Target, a RelE/StbE replicon stabilization toxin from Euryarchaeota: MNEVERKRCVDSLKKLGEDPFTPRSGVSIKKLKGEKRTMYRLRVGDIRFEYFVDGKTVYVVEAFRRGRGYR

Starting binder, a nanobody (VHH) of 122 residues: QVQLQESGGGLVQAGGSLRLSCAASGNIDNFLLMGWYRQAPGKEREFVAGIESGGSTDYADSVKGRFTISRDNAKNTVYLQMNSLKPEDTAVYYCAVLTLGSGSSNRFVFYWGQGTQVTVSS

Predicted structure:
């Protein structure tokens, strides 16, 4: 991850900390289906963060670039 | 595996100052961001200030010039110096740490403290 991408990811994750549920301008959130627990995906350029929320804590479980057959 | 404890909150008159501390227990060597959010009753939680692992700082517009975030590199502690406090700064202040999970470069965790109350009276 280069410095520009890292900065964009950190900036987007700051906004996720305010509200991890609601898709909104500049915060590209998608609710994922079909799992044991509710999962979400945040998109930042080419990078996707898959996460879940437990209480007040956001757990990002995976980060990957597009082109893995999803989007 | 990271626990955060805020301290330094309290009651202060408008124009006064407070210094919040957030002590992190556990391994945060791979942190990406340490910072502060706040939530007033009936309002959405908002970002206040953050410091990145490289030392860059960022502030919400409403606190620029009044609040300063800093970190003690040796003690895993982040501070928020709050000057020229206003009644609208009244909120519960939460410490937050975004880190890579220990032993895995593919995992990120956003840790939160329990919060400390700041009340600014006029």
């Amino acid at each position: 991850m280069n410095e520009v991408e890292r900065k964009r990811c950190v900036d987007s994750l700051k906004k996720l900390g305010e509200d991890p549920f609601t898709p909104r301008s500049g915060v590209s959130i998608k609710k994922l289906k079909g799992e044991k627990r509710t999962m979400y995906r945040l998109r930042v350029g080419d990078i996707r963060f898959e996460y879940f929320v437990d209480g007040k804590t956001v757990y990002v479980v995976e980060a990957f670039r597009r082109g893995r057959g999803y989007r | 595996q990271v626990q955060l404890q805020e301290s330094g909150g309290g009651l202060v008159q408008a124009g006064g100052s407070l210094r919040l501390s957030c002590a992190a227990s556990g391994n945060i060597d791979n942190f990406l961001l340490m910072g502060w959010y706040r939530q007033a009753p009936g309002k959405e939680r908002e970002f206040v200030a953050g410091i990145e692992s490289g030392g860059s700082t960022d502030y919400a517009d409403s606190v620029k010039g009044r609040f300063t975030i800093s970190r003690d590199n040796a003690k895993n502690t982040v501070y928020l110096q709050m000057n020229s406090l206003k009644p609208e700064d009244t909120a519960v202040y939460y410490c937050a740490v975004l880190t890579l999970g220990s032993g895995s470069s593919n995992r990120f965790v956003f840790y939160w403290g329990q919060g400390t109350q700041v009340t600014v009276s006029s």

The site on the toxin combined a helical face, from Arg6 to Glu18, with a strand running from Thr57 to Ala63. In the starting design, the nanobody's CDR3 paired with the strand, while CDR1, CDR2 and framework residues met the helix. Residues are numbered sequentially along each chain, not by an antibody scheme. All structures and binding effects described here were computed, not measured in a laboratory.

Each round mutated the best design up to that point, called the parent sequence.

## Round 1: D58N and L98E

The binder's Asp58, in CDR2, formed a salt bridge with the target's Lys14, and Leu98, in CDR3, rested against the target's Leu13. With D58N and L98E together, predicted binding deteriorated relative to the parent sequence.

The variant could not be placed reliably on the target and was dropped. Removing a charge pair or putting a carboxylate against a leucine could each have been responsible.

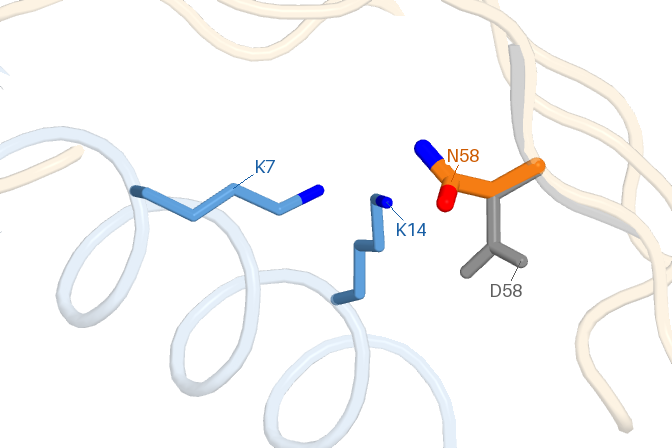
D58N near the target's Lys7 and Lys14, with the old side chain in gray, the new one in orange and target residues in blue. Dashes in these pictures mark polar contacts in a single prediction; the description keeps to bonds found in a majority of the models.

## Round 2: D58N and R107P

D58N again removed the binder's charge opposite Lys14, this time alongside R107P in CDR3, where the arginine only grazed the target's Tyr59, Val60 and Val61. The pair weakened predicted binding to the target.

No dependable binding geometry emerged, and the parent sequence stood. Proline lacks a backbone NH and may have disturbed the neighboring strand pairing, but its effect could not be separated from that of D58N.

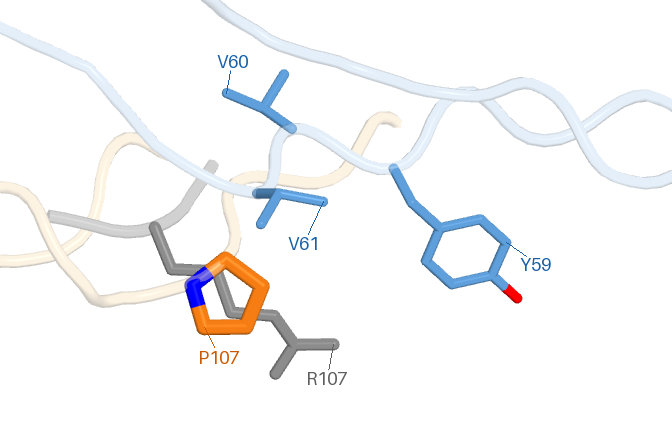
R107P beside the target's Tyr59, Val60 and Val61.

## Round 3: L32K and L98W

The binder's Leu32, in CDR1, made marginal contact with the target's Val10, and Leu98 lay against Leu13. Following L32K and L98W, the target was predicted to be bound far better than by the parent sequence.

Lys32 found no lasting partner. Trp98 hydrogen-bonded to the backbone of the target's Leu13 and nestled among Leu13, Leu16, Val58 and Val60. An indole offers both a broad nonpolar surface and an NH donor, which plausibly suited this hollow between helix and strand, although the round did not test it alone. Elsewhere, the binder's Tyr111 reached Thr57 and its Glu52 lost a salt bridge to Lys7. Both mutations were carried forward.

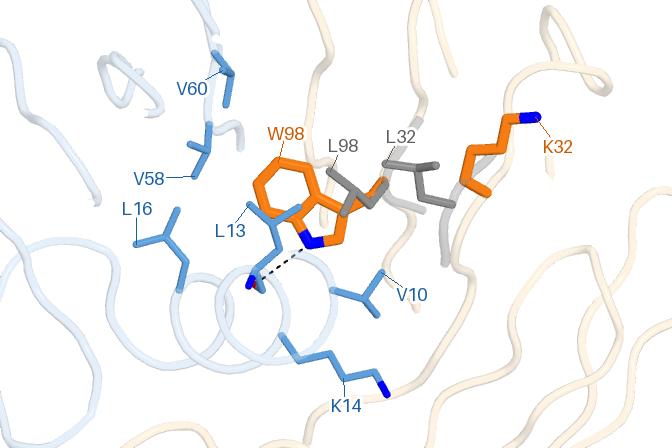
L98W and L32K with the target's Val10, Leu13, Lys14, Leu16, Val58 and Val60.

## Round 4: F110Y

The binder's Phe110, in CDR3, lay against the target's Gly17 and Val58 and shared a backbone hydrogen bond with the latter. F110Y was, by prediction, a large regression from the parent sequence.

The complex no longer took a well-defined form, and phenylalanine was kept. Tyrosine adds only a hydroxyl, so the ring probably occupied a snug space with neither room nor a partner for a polar tip.

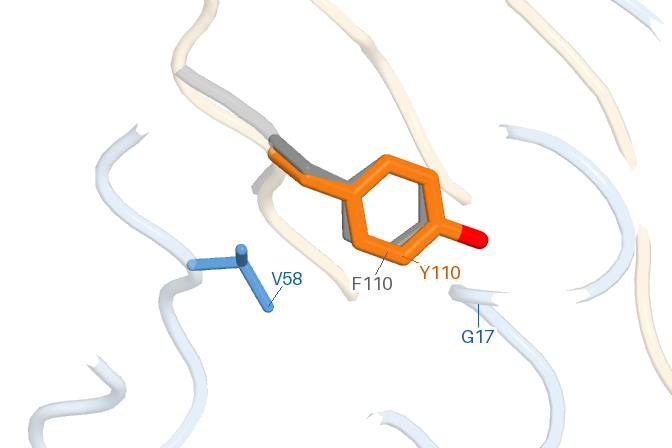
F110Y next to the target's Gly17 and Val58.

## Round 5: W98D

The binder's Trp98 hydrogen-bonded to the target's Leu13 backbone and touched Leu13, Leu16, Val58 and Val60. Replacing it, in W98D, greatly worsened modelled binding.

The variant had no trustworthy placement and was discarded. Aspartate would leave most of the hollow empty and bring a charge among aliphatic side chains, where little could compensate for its lost hydration.

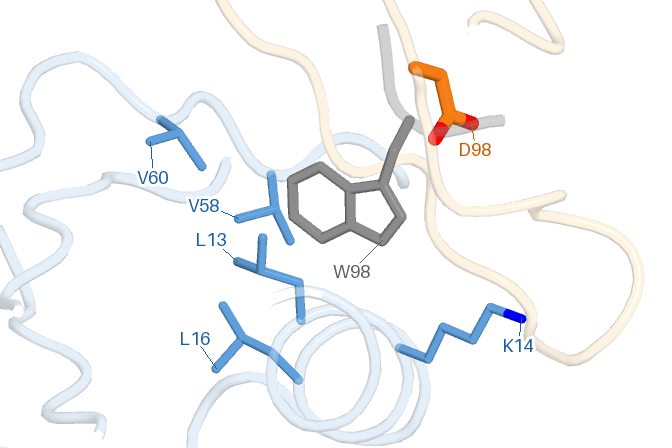
W98D among the target's Leu13, Lys14, Leu16, Val58 and Val60.

## Round 6: N106P

The binder's Asn106, in CDR3, just brushed the target's Ala63. Following N106P, the computed complex was more stable.

Pro106 settled against the target's Tyr59, and the binder's Arg107 gained a backbone hydrogen bond with Val60. Proline rings sit well against aromatic side chains, and the restricted backbone may also have helped the loop extend its pairing with the strand. The mutation joined the parent sequence.

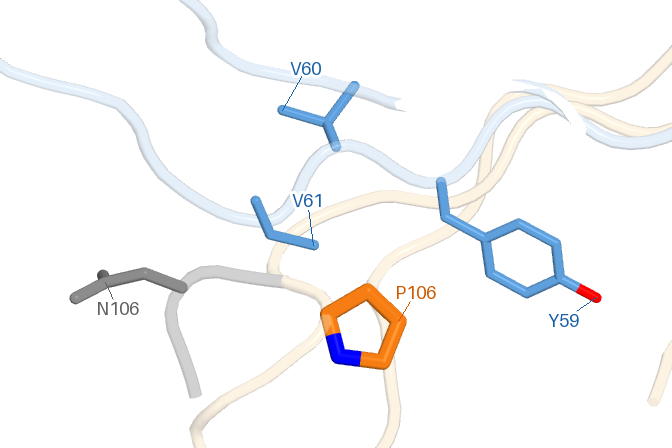
N106P with the target's Tyr59, Val60 and Val61.

## Round 7: S105N

The adjacent CDR3 residue, Ser105, was in faint contact with the target's Val61. With S105N, predicted binding declined relative to the parent sequence.

Asn105 held no consistent contact, and a hydrogen bond from the binder's Gln114 to the target's Lys56 disappeared. These contacts did not clearly explain the result. Serine stayed.

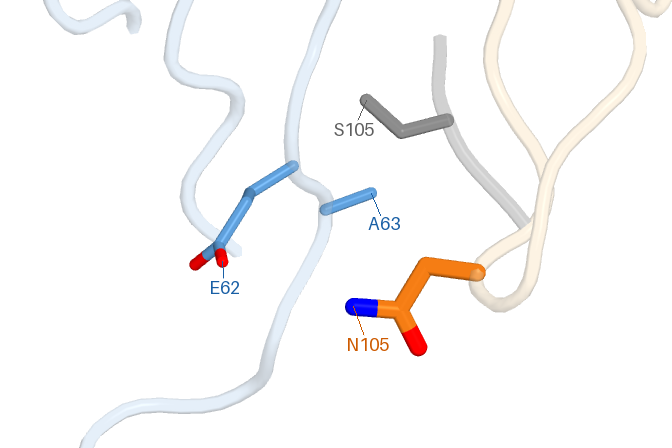
S105N near the target's Glu62 and Ala63.

## Round 8: D58K and F108N

The binder's Asp58 paired with the target's Lys14 while lying near the like-charged Asp11. Phe108, in CDR3, met the target's Val60 through both packing and a backbone hydrogen bond. D58K with F108N sharply weakened predicted binding.

No credible complex was obtained, and neither mutation was kept. Lysine might have complemented Asp11 but would have repelled Lys14, while asparagine gave up an aromatic surface. Their shares of the loss were unresolved.

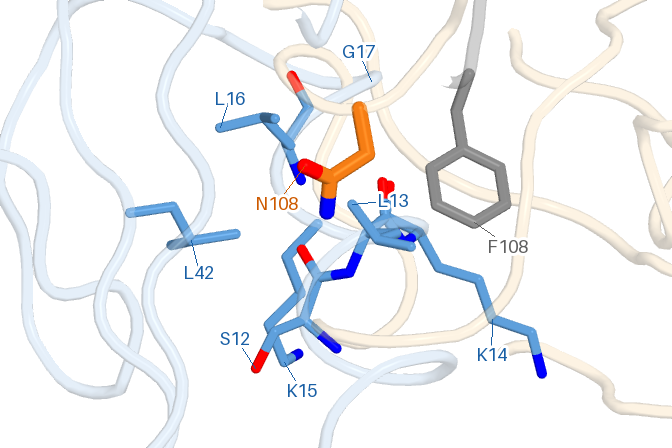
F108N with the target's Ser12 to Gly17 and Leu42.

## Round 9: L33H

The binder's Leu33, in CDR1, leaned on the target's Lys14. Following L33H, the target was expected to be bound far worse than by the parent sequence.

His33 touched Val10 instead, and the binder shifted. Its Trp98 lost both packing and hydrogen bonding with Leu13, and its Glu52 lost a salt bridge to Arg6, despite new contacts made by Pro106 and Phe108. Leucine probably fitted the hydrocarbon stem of Lys14 in a way that a flat, polar ring could not, and it was retained.

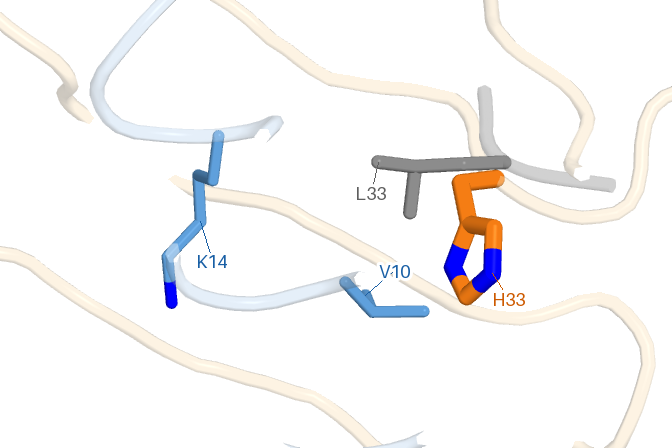
L33H beside the target's Val10 and Lys14.

## Round 10: L33Y

L33Y put a larger aromatic ring in place of the same leucine, the binder's contact with Lys14. The prediction was a major step back from the parent sequence.

Tyr33 also turned to the target's Val10. The salt bridge from the binder's Glu52 to Arg6 broke again, and Trp98 lost Leu16 and its hydrogen bond to Leu13, though it picked up Lys14. The similar pattern suggested that position 33 helped to seat its neighbors on the helix. The variant was set aside.

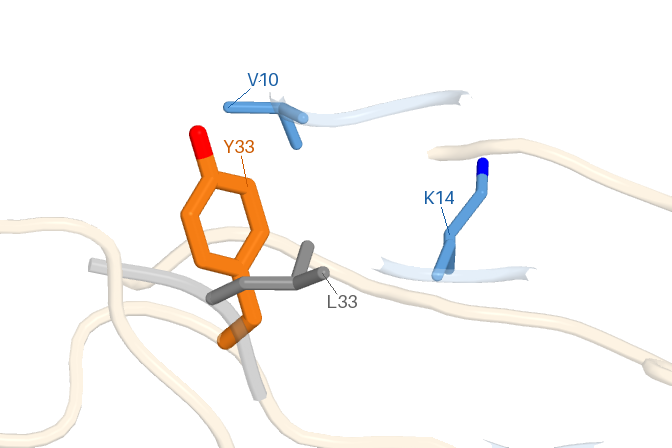
L33Y beside the target's Val10 and Lys14.

## Round 11: E52R and P106L

The binder's Glu52, in CDR2, formed a salt bridge with the target's Arg6 and touched Val10, while Pro106 rested on Tyr59. Combining E52R with P106L made modelled binding much worse.

The binder's position became uncertain, and the parent sequence was unchanged. Arginine would have faced another positive charge, and leucine would have loosened the loop. Either or both could have mattered.

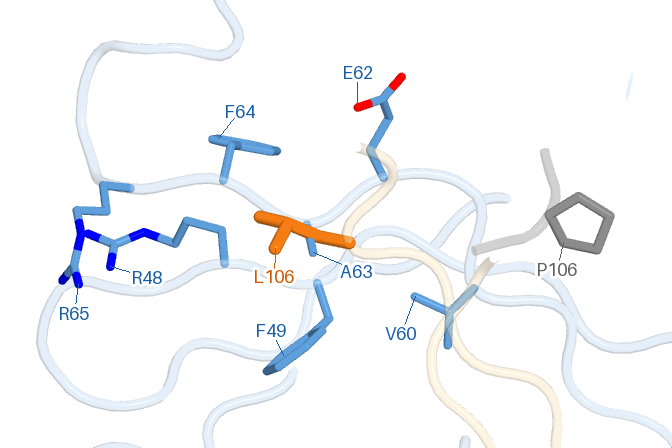
P106L with the target's Arg48, Phe49, Val60 and Glu62 to Arg65.

## Round 12: F110L

F110L placed an aliphatic side chain where the binder's Phe110 covered Gly17 and paired with Val58 of the target. Following this mutation, the computed complex was far less stable.

As with tyrosine, no convincing arrangement was found, so hydrophobicity alone was apparently insufficient. Glycine leaves a bare patch on a helix, which a flat phenyl ring may have covered better than a smaller, branched group. Phe110 remained.

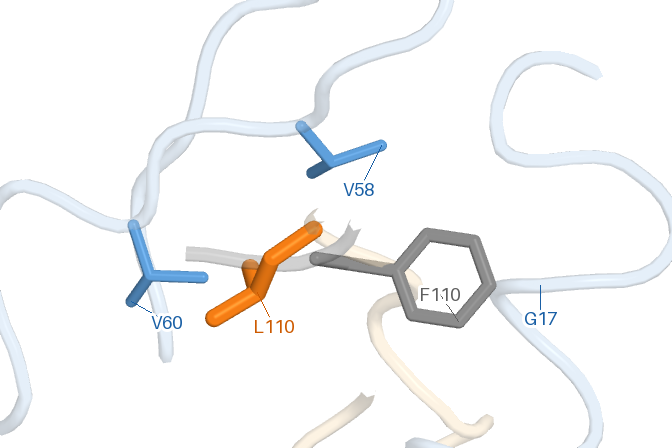
F110L near the target's Gly17, Val58 and Val60.

## Round 13: D58E and W98L

The binder's Asp58 sat between an attraction to Lys14 and a repulsion from Asp11, and Trp98 engaged the target's Leu13, Leu16 and Val60. With D58E and W98L, predicted binding deteriorated greatly relative to the parent sequence.

Glu58 preserved both charge interactions, whereas Leu98 lost the hydrogen bond and scarcely reached Leu13. The binder's Trp112 gained contacts with Gly17 and Thr57. The vacated hollow was the likelier cause, although the longer acid was not tested alone. Neither mutation was adopted.

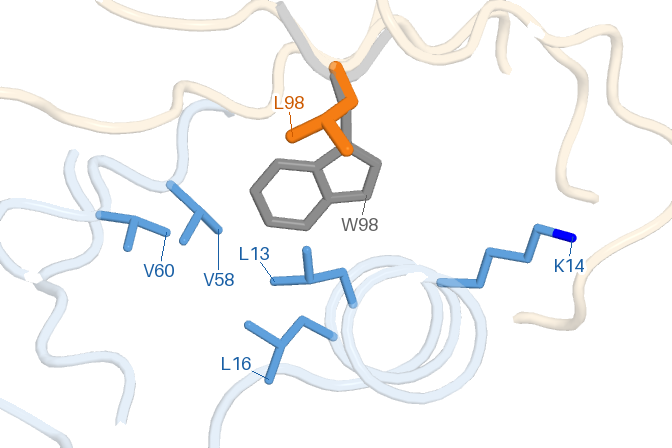
W98L among the target's Leu13, Lys14, Leu16, Val58 and Val60.

## Round 14: K32L

The binder's Lys32 had no persistent contact with the target, and K32L restored the starting residue. This strengthened predicted binding.

Leu32 lightly touched the target's Val10 and Leu13. The binder's Phe108 regained Phe49, and its Trp112 recovered a hydrogen bond to the Lys56 backbone while losing contact with Val58. A nonpolar residue presumably suited the edge of the hydrophobic patch better than a charge. The result also pointed to Trp98 as the source of the gain in round 3. Leu32 was carried forward.

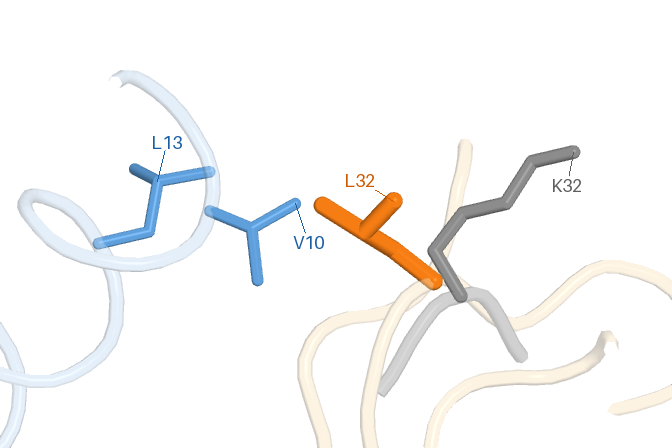
K32L near the target's Val10 and Leu13.

## Round 15: L33A

L33A shortened the binder's side chain against the target's Lys14 to a methyl group. The target was then predicted to be bound far less well than by the parent sequence.

Ala33 made no sustained contact. The binder's Glu52 once more parted from Arg6, and Trp98 lost the target's Val58. Since a small residue fared poorly just as the rings had, the position seemed to need leucine's particular size and shape, and leucine was kept.

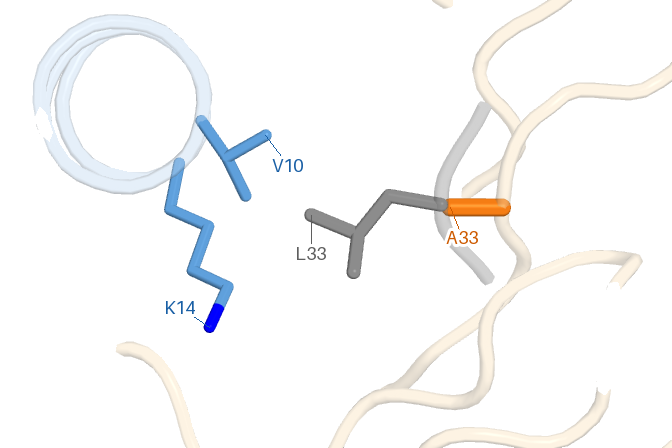
L33A beside the target's Val10 and Lys14.

## Round 16: F108Q

The binder's Phe108 lay against the target's Phe49 and Val60, with a backbone hydrogen bond to Val60. F108Q was computed to be a large regression from the parent sequence.

Gln108 moved to Thr57 and Tyr59, and the binder's Val109 now paired with the target's Val58, suggesting a slip along the strand. Trp98 lost Val60, and Arg107 lost a salt bridge to Glu62. The phenyl ring had probably held the strands in register by anchoring in a nonpolar patch. The mutation was rejected.

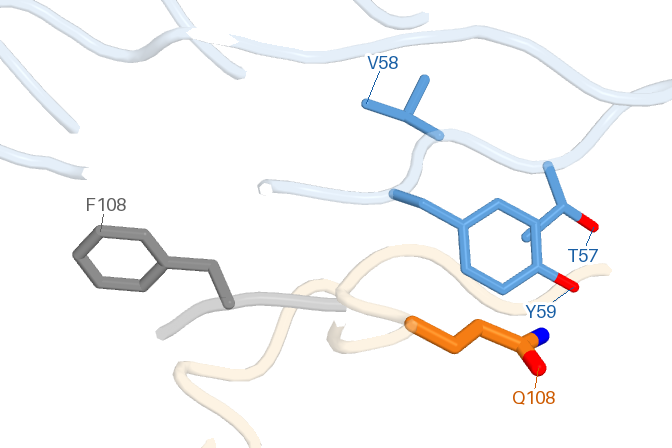
F108Q with the target's Thr57, Val58 and Tyr59.

## Round 17: R107D

The binder's Arg107 shared a backbone hydrogen bond with the target's Val60 and both touched and formed a salt bridge with Glu62. Reversing its charge, in R107D, worsened predicted binding.

Asp107 kept the backbone pairing and added a hydrogen bond to the Ala63 backbone, but the Glu62 interaction vanished, as did a bond from the binder's Gly113 to Lys56. Losing the complementary charge was the probable cost, and arginine stayed.

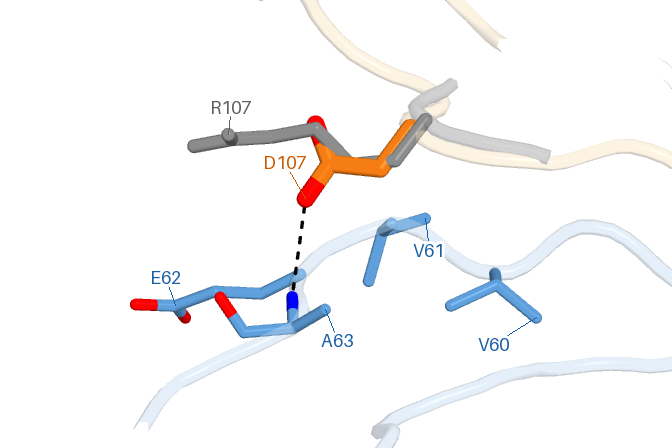
R107D along the target's Val60, Val61, Glu62 and Ala63.

## The resulting design

The best design overall was the one from round 14: QVQLQESGGGLVQAGGSLRLSCAASGNIDNFLLMGWYRQAPGKEREFVAGIESGGSTDYADSVKGRFTISRDNAKNTVYLQMNSLKPEDTAVYYCAVWTLGSGSSPRFVFYWGQGTQVTVSS

It differed from the start only by L98W and N106P. It was predicted to bind far better, and its interface was modelled with confidence.

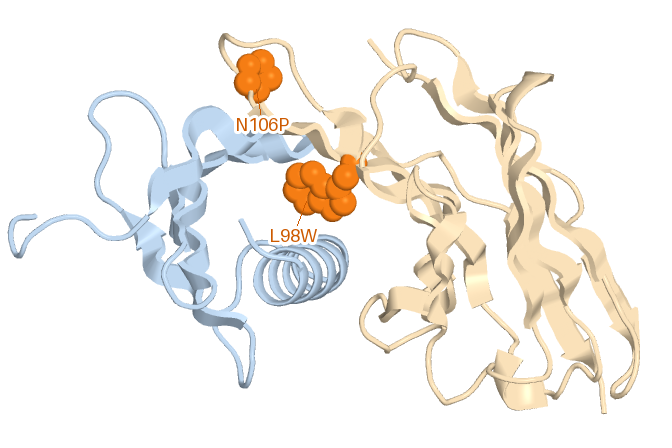
The whole final complex, with the target in pale blue, the binder in pale orange and the side chains that differ from the start as orange spheres.

## What the predictions favored

The predictions favored a CDR3 paired with the target's strand at Val58 and Val60 and anchored by aromatic side chains. Tryptophan at binder position 98 filled the hollow around Leu13 and Leu16, phenylalanine at 108 met Phe49 and Val60, and phenylalanine at 110 covered Gly17. Proline at 106 and a positive charge at 107, opposite Glu62, supported this arrangement.

Against the helix, the models preferred leucine at binder positions 32 and 33. The acids at 52 and 58 faced the target's Arg6 and Lys14 and appeared worth keeping, though neither was mutated alone. The framework residues Tyr37, Arg45, Phe47 and Trp112 contacted the end of the helix or Lys56 but went untested.

The changes to avoid, on these predictions, were small or polar replacements for the aromatic anchors, even a single added hydroxyl at 110, a ring or an alanine at 33, and an acid at 107.